# Changing an antibody against a Pseudomonas protein

The target was the phage tail assembly chaperone-like domain-containing protein from Pseudomonas.

Target sequence: MTEIILFSPSTCGAYLPDVHELDIPDDVVPVFLRNWEALLNELATTPKKIGAGPDGQPILVEPPPFDRATLQSIGLEWRNAQLASTDTLVARHRDELEGSGLTTLTAVQYSDLQMYRQQLRQWPQREEFPSIQYRPQLPDWLSERT

Starting antibody Fv: VH: QVQLQESGPGLVKPSETLSLTCTVSGFSISNYFNHWVRQAPGKGLEWLGVIYPSGYAYYNTPFTSRLTISVDTSKNQFSLKLSSVTAADTAVYYCARIKILALSHWGQGTLVTVSS VL: EIVLTQSPDFQSVTPKEKVTITCRASQSVEIFLHWYQQKPDQSPKLLIKHASKLESGIPSRFSGSGSGTDFTLTINSLEAEDAATYYCQQSLDARSTFGQGTKLEIK

Predicted structure:
Amino acid sequence: MTEIILFSPSTCGAYLPDVHELDIPDDVVPVFLRNWEALLNELATTPKKIGAGPDGQPILVEPPPFDRATLQSIGLEWRNAQLASTDTLVARHRDELEGSGLTTLTAVQYSDLQMYRQQLRQWPQREEFPSIQYRPQLPDWLSERT
Amino acid sequence: QVQLQESGPGLVKPSETLSLTCTVSGFSISNYFNHWVRQAPGKGLEWLGVIYPSGYAYYNTPFTSRLTISVDTSKNQFSLKLSSVTAADTAVYYCARIKILALSHWGQGTLVTVSS
Amino acid sequence: EIVLTQSPDFQSVTPKEKVTITCRASQSVEIFLHWYQQKPDQSPKLLIKHASKLESGIPSRFSGSGSGTDFTLTINSLEAEDAATYYCQQSLDARSTFGQGTKLEIK
Repeated sequence: MTEIILFSPSTCGAYLPDVHELDIPDDVVPVFLRNWEALLNELATTPKKIGAGPDGQPILVEPPPFDRATLQSIGLEWRNAQLASTDTLVARHRDELEGSGLTTLTAVQYSDLQMYRQQLRQWPQREEFPSIQYRPQLPDWLSERT
Repeated sequence: QVQLQESGPGLVKPSETLSLTCTVSGFSISNYFNHWVRQAPGKGLEWLGVIYPSGYAYYNTPFTSRLTISVDTSKNQFSLKLSSVTAADTAVYYCARIKILALSHWGQGTLVTVSS
Repeated sequence: EIVLTQSPDFQSVTPKEKVTITCRASQSVEIFLHWYQQKPDQSPKLLIKHASKLESGIPSRFSGSGSGTDFTLTINSLEAEDAATYYCQQSLDARSTFGQGTKLEIK
């Protein structure tokens, strides 16, 4: 029965009490599972991260600010993910045209999708990159489609 | 090689302050929690307190008004001060280091006698 | 405060015999109970950590068992050098506590 987890102030990680074959840091402190779960639930609603309090117990702390290179990397990862997530819609539309001709997307929707993807390809070259407020806008129908 | 060594006066007068230092080698005290334990002659082990690298400390309840534990990370030392001592505070004082919640390494101990 | 009560306080023992010492906690300490050996004029020495794990360099005749509130230290074939006082200690609470001790003497 595991009502306790072990928290390391130096790594800010959680470890199970089974000490065999684990690299459990020497500085761990016991934390009741219910308190740990409450902390994780709070974490899900904030940009904070887990840090260590003065007595070694886990607390939520403000994350460090990102530098410019990190913001640019995040922006590129977002753009690439948007292109990847829409690749399947493009491929499906083309397959449907070649098959039965009955398509899931309308011609207008497909045109909107292609325009969005063009904006994504050009985004890293825009003067506003990597500002989140200027990211290419997702077509409304695409968010509804999930 | 991990080592802990207690030092300080072996004789303290009643009502004065007992002051001990634990000097450690083989590890940095900024990475570990360190403890003080004492043992009166012929008696069992009595836990006194723990010091965290942050300087935060927990004390055994009867000692909260008289006991201060502190850390000096630059000297790799932590210290104990016990004020208003009486003959009941005569004991061997040990410093010890925790490893995964167990007191894995102990100093040799130093006898402090409270006598007028 | 978590109180640890050891039994027996004293035991006179014969070499080669099996010896059992118990420690009872006033509330659950999970597996965070440890056993120490102390010989006269020496510092305590960690024997068993986390209820049952033998510390490096400790003879295999020593073993520990238990979880929650009831714990046992066993010496399977007592040797004369095992005459000492044995303490249990809990570390679940930041304010750690020790049992009162069990003294083993050779008959």

Every structure and binding effect here was computed, not measured.

## Round 1: L:E30Y

We began with L:E30Y in CDR-L1. (H: and L: mark the heavy and light chains, each numbered sequentially; target residues have no prefix.) The glutamate lay against I4, close to the like charge of E3.

Predicted affinity rose, and this became the parent sequence. The tyrosine touched T2, I4 and F32, so the change probably both relieved repulsion and covered a hydrophobic patch.

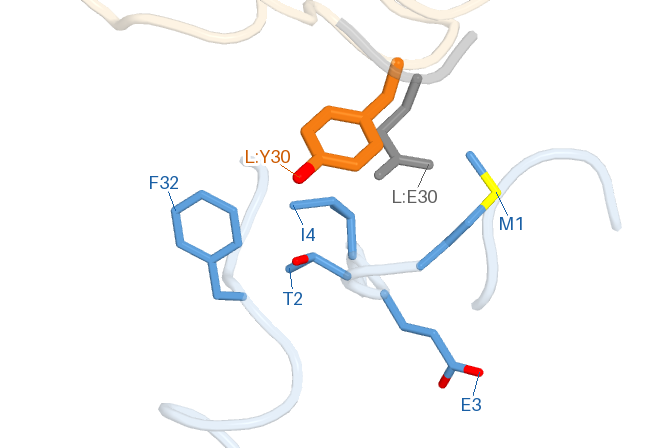
L:E30Y, with the old side chain gray, the new one orange, and target residues including T2, E3, I4 and F32 blue. Throughout, dashed lines are the polar contacts of just the one model drawn; the description keeps to bonds found in a majority of the models.

## Round 2: H:F33V and H:S54G

Next came H:F33V and H:S54G. The phenylalanine rested on V29, and the serine hydrogen-bonded to the P54 backbone.

Computed binding went down sharply, so the parent stayed. No reliable pose emerged, but shrinking both side chains may have removed two supports at once.

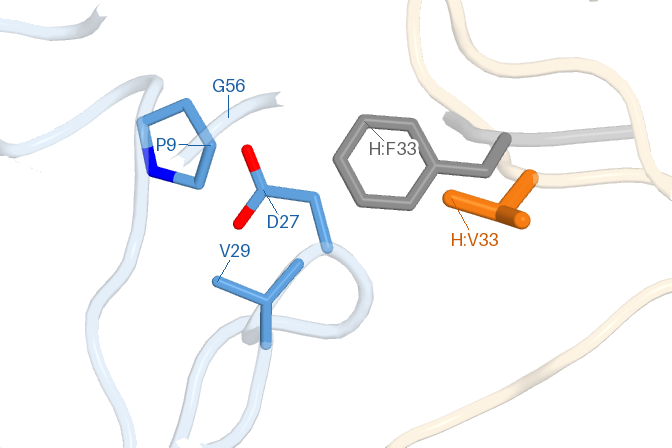
H:F33V beside P9, D27 and V29.

## Round 3: H:Y32L and L:S91D

H:Y32L replaced a tyrosine hydrogen-bonded to D26, while L:S91D replaced a serine that grazed P30.

The pair came out far behind in the prediction and was dropped. Its placement was uncertain, though leucine could not have supplied that hydrogen bond, and aspartate perhaps suited the nonpolar P30 poorly.

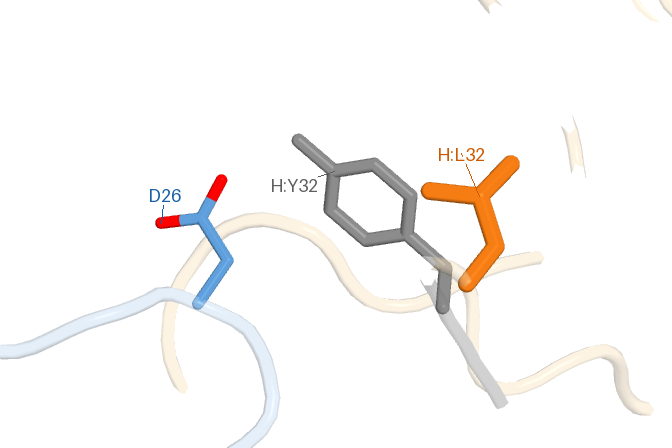
H:Y32L near D26, laid onto the parent's pose.

## Round 4: H:Y52F and H:P53I

In CDR-H2, H:Y52F took the hydroxyl off a ring lying against D55, and H:P53I replaced a proline with no lasting target contact.

This variant was expected to be a stronger binder and became the parent. The ring still met D55 and the isoleucine found no steady partner, so the contacts did not explain the gain.

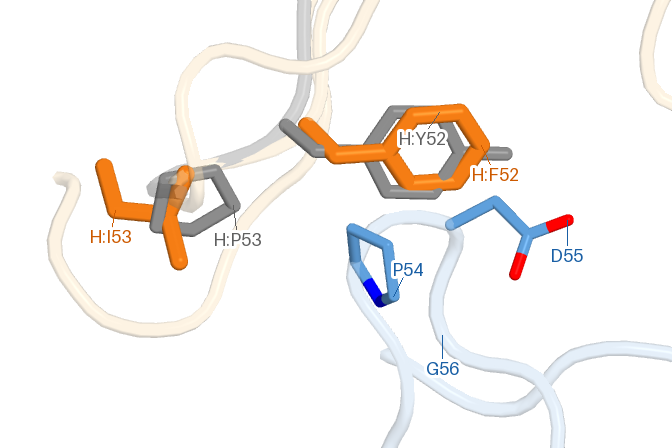
H:Y52F and H:P53I with P54, D55 and G56.

## Round 5: H:S54R and L:H50Y

H:S54R changed the serine bonded to the P54 backbone; L:H50Y changed a histidine without a regular partner.

Predicted binding was weaker, and neither change was kept. The arginine bonded to the A52 backbone instead, and the tyrosine made no stable contact. A long, flexible side chain may have been a poor exchange for the close fit at P54.

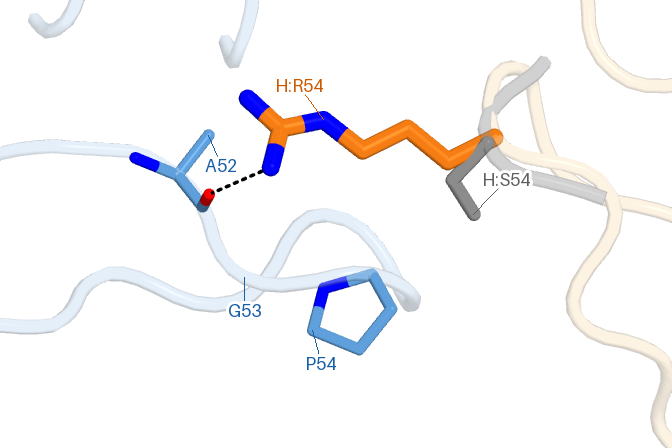
H:S54R near A52, G53 and P54.

## Round 6: H:F33H and H:Y58L

H:F33H swapped the ring touching V29 for a polar one, and H:Y58L removed a tyrosine hydrogen-bonded to D55.

Computed binding went up, and both changes were carried forward. The histidine lay against D27 and hydrogen-bonded to its backbone, while H:I53 now reached P9. Those gains apparently outweighed the leucine's lack of contact with D55.

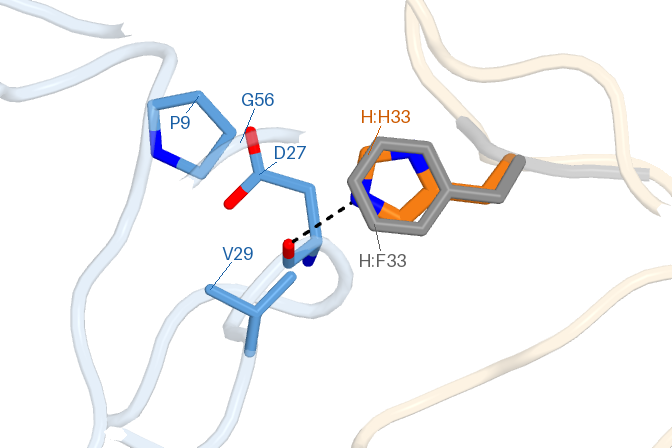
H:F33H among P9, D27 and V29.

## Round 7: H:Y32K and H:I53F

H:Y32K put a positive charge in place of the tyrosine bonded to D26, and H:I53F enlarged the residue on P9.

Predicted affinity fell, leaving the parent in place. The phenylalanine kept P9, but the lysine only brushed D26. H:R97 gained a salt bridge to D26, which seemingly did not make up for the tyrosine.

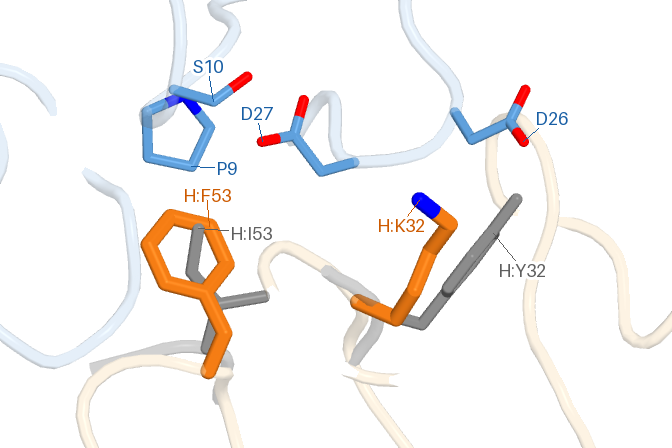
H:Y32K and H:I53F with P9, S10, D26 and D27.

## Round 8: H:H33N and H:K99Y

Then came H:H33N, at the histidine bonded to the D27 backbone, and H:K99Y, at a CDR-H3 lysine lying against D26.

The result was expected to be a much weaker binder and was set aside. The tyrosine still touched D26, but the asparagine let go of D27. H:I53 lost P9 and H:I100 lost its packing against D26, although L:L92 gained I4. Losing both a hydrogen bond and a positive charge probably loosened the grip on this acidic loop.

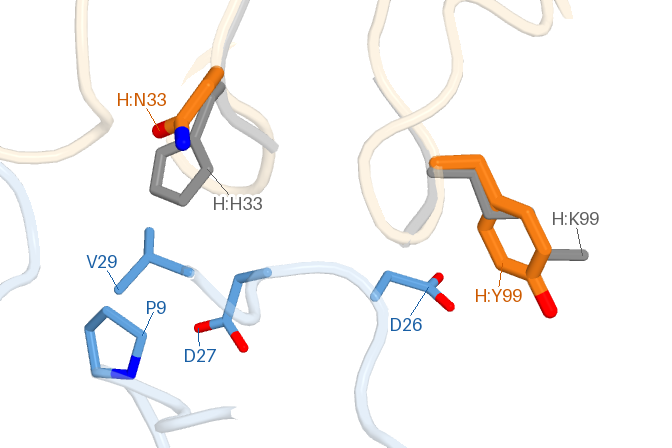
H:H33N and H:K99Y around P9, D26 and D27.

## Round 9: L:Y30S and L:F32Y

L:Y30S shortened a tyrosine that by now hydrogen-bonded to E3 and covered I4 and F32. L:F32Y added a hydroxyl to the ring on I4 and L6.

These came out behind in the prediction, and the parent stood. L:Y32 kept both partners, but the serine merely skimmed I4, suggesting that lost coverage was the cost. Elsewhere, L:L92 gained I4 and L:K53 lost a salt bridge to E21.

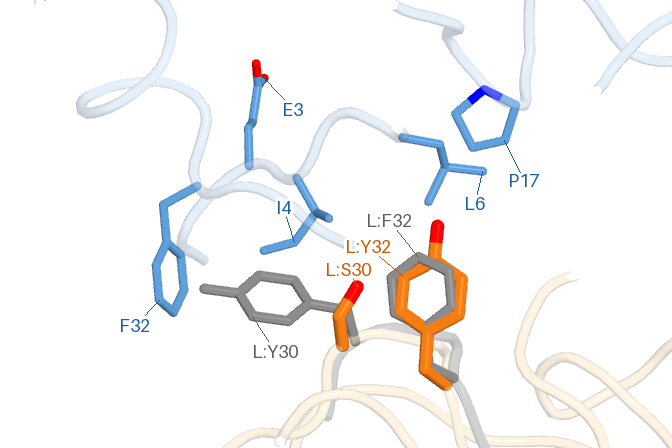
L:Y30S and L:F32Y facing E3, I4, L6 and F32.

## Round 10: H:Y32H and H:L101F

H:Y32H altered the ring bonded to D26, and H:L101F enlarged the leucine resting on P30.

Predicted affinity fell steeply, and both were discarded. Without a dependable pose, crowding near P30 and a shorter reach toward D26 remained only possible explanations.

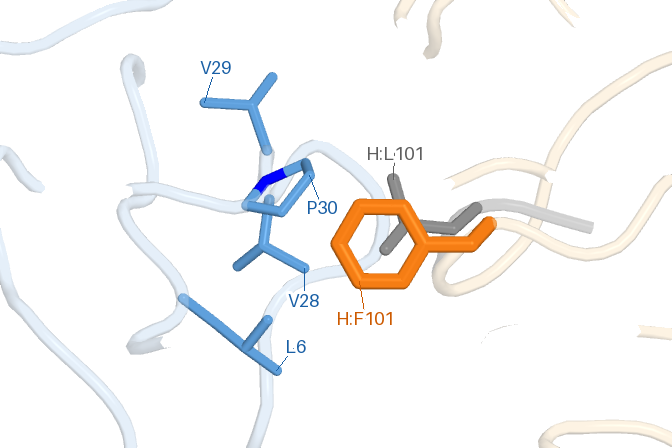
H:L101F beside L6, V28, V29 and P30.

## Round 11: H:L101D and L:Y30P

H:L101D put an acid in place of the leucine on P30, and L:Y30P removed the ring spanning E3, I4 and F32.

Predicted binding was far weaker, so the parent was retained. The complex had no trustworthy arrangement. Burying a charge among nonpolar residues and uncovering the I4 patch could each have contributed.

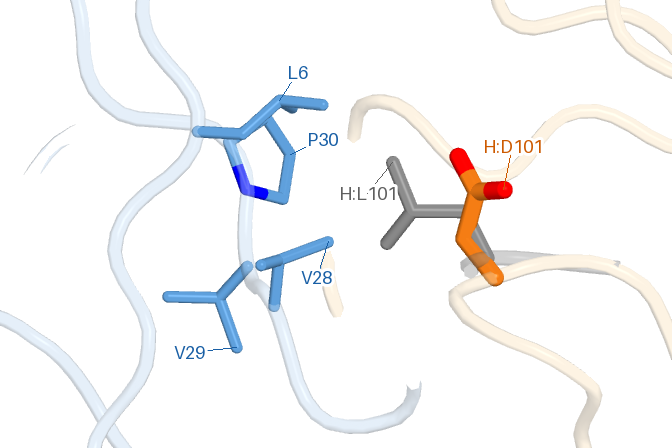
H:L101D near L6, V28 and P30, laid onto the parent's pose.

## Round 12: H:F52Y and H:I53P

H:F52Y and H:I53P restored the starting residues at positions now touching D55 and P9, respectively.

Computed binding went down, and the reversal was not kept. The tyrosine held D55, but the proline lost P9, and H:H33 lost its bond to D27. This suggested that the CDR-H2 pair helped position the histidine.

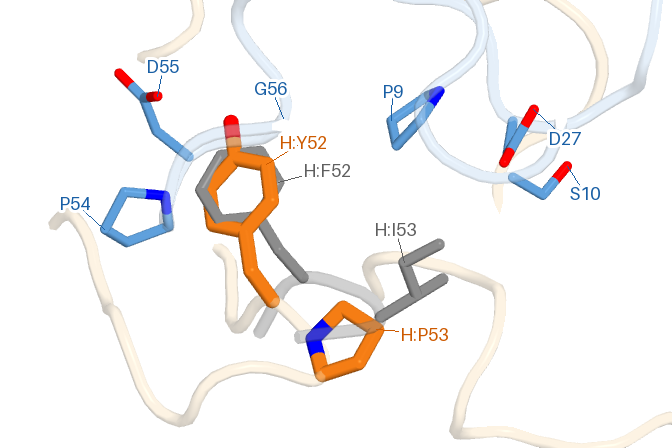
H:F52Y and H:I53P with P9, D27, P54 and D55.

## Round 13: H:I100F and L:F32M

H:I100F changed an isoleucine that nestled against I24 and D26 and shared a backbone-to-backbone hydrogen bond with D26. L:F32M replaced the ring on I4 and L6.

The variant finished far behind in the prediction and was dropped. The phenylalanine kept only I24, the methionine kept only I4, and L:L92 lost P30. The bulkier CDR-H3 residue may have pushed the paired backbones apart.

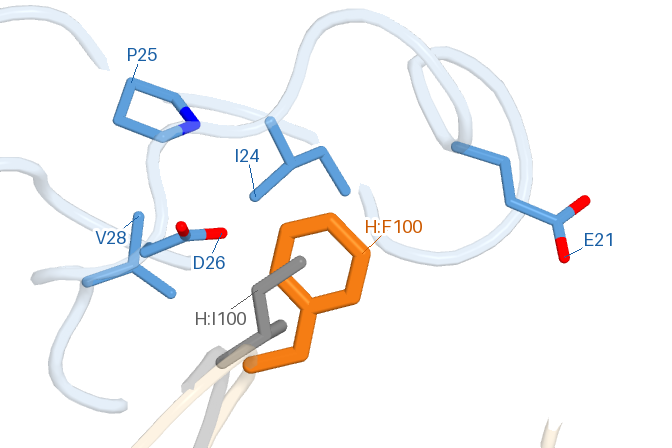
H:I100F near I24, P25 and D26.

## Round 14: H:N31K and H:I98Q

H:N31K and H:I98Q changed two marginal contacts: the asparagine grazed D27, and the isoleucine grazed D26.

Predicted binding was stronger, giving a new parent sequence. The lysine only brushed D27, and the glutamine D26 and V28, while L:K53 lost its salt bridge to E21 and L:L92 lost P30. The contacts left the gain unexplained; perhaps a more positive, polar surface suited the acidic loop.

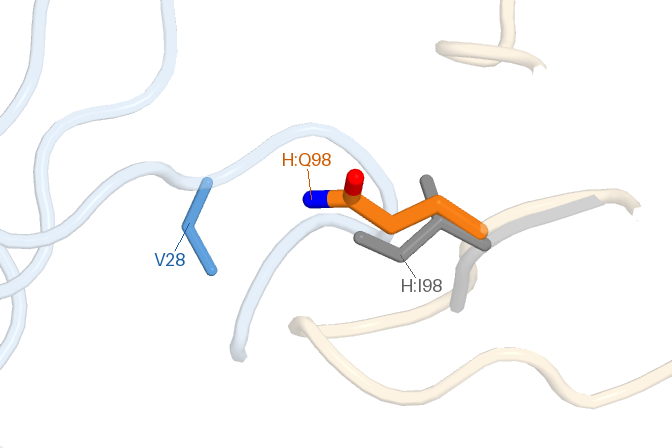
H:I98Q beside V28.

## Round 15: H:L101Y and L:Y30R

H:L101Y replaced the leucine on P30, and L:Y30R replaced the tyrosine over E3, I4 and F32.

Computed binding went down a long way, and the parent remained. No clear pose was found. Tyrosine may have been too large near P30, or arginine a poor cover for the hydrophobic patch.

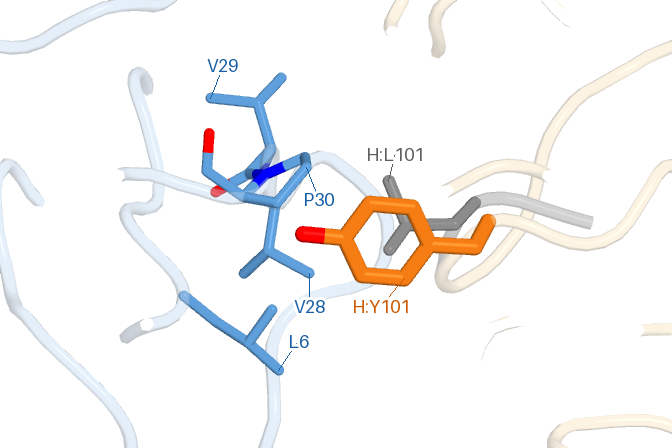
H:L101Y with L6, V28, V29 and P30.

## Round 16: H:F52T and H:I100L

H:F52T removed the ring against D55, and H:I100L moved the branch point of the side chain on I24 and D26.

Predicted affinity fell markedly, and neither change survived. Yet the leucine kept its predecessor's contacts, and the threonine touched D55 and added a hydrogen bond to the P54 backbone. The contacts did not account for the loss; side-chain shape may have mattered at either position.

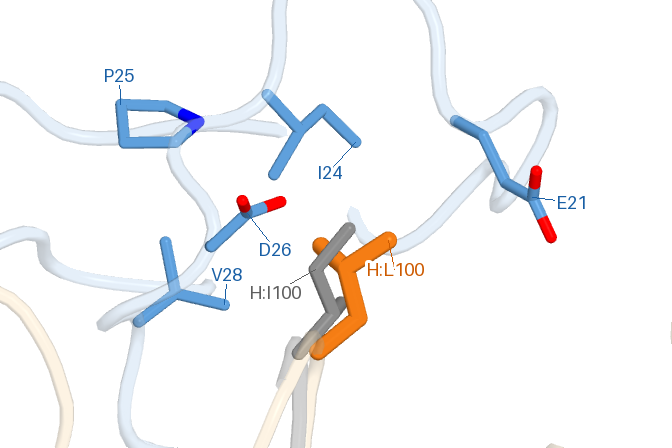
H:I100L near I24, P25 and D26.

## The final design

The best design came from round 14 and carried L:E30Y, H:N31K, H:F33H, H:Y52F, H:P53I, H:Y58L and H:I98Q. It was expected to be a much stronger binder than the start, with a confidently modelled interface.

Final sequence: VH: QVQLQESGPGLVKPSETLSLTCTVSGFSISKYHNHWVRQAPGKGLEWLGVIFISGYALYNTPFTSRLTISVDTSKNQFSLKLSSVTAADTAVYYCARQKILALSHWGQGTLVTVSS VL: EIVLTQSPDFQSVTPKEKVTITCRASQSVYIFLHWYQQKPDQSPKLLIKHASKLESGIPSRFSGSGSGTDFTLTINSLEAEDAATYYCQQSLDARSTFGQGTKLEIK

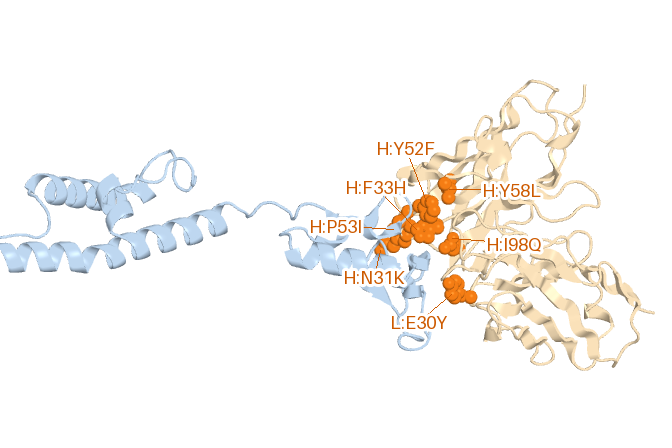
The final complex, with the target pale blue, the binder pale orange and the changed side chains as orange spheres.

## What this target wanted

The predictions favored hydrogen bonds to the target's acidic loop: H:Y32 to D26, the H:I100 backbone to that of D26, and H:H33 to the D27 backbone. Around them, they favored positive or polar residues, namely H:K31, H:Q98 and H:K99.

They also favored nonpolar cover of a particular size: aromatic L:Y30 and L:F32 over I4, L6 and F32, with L:L92 alongside, isoleucine at H:100 against I24, and leucine at H:101 on P30. In CDR-H2, H:I53 met P9, while the small H:S54 and the rings of H:F52 and H:Y56 held P54 and D55.

They argued against an acid beside E3, and against giving up the rings at H:32, H:33, H:52, L:30 or L:32. Every variant that replaced H:I100 or H:L101 came out far behind in the prediction. Only L:E30Y was tested alone, however, so the other preferences remained inferences from paired changes and modelled contacts.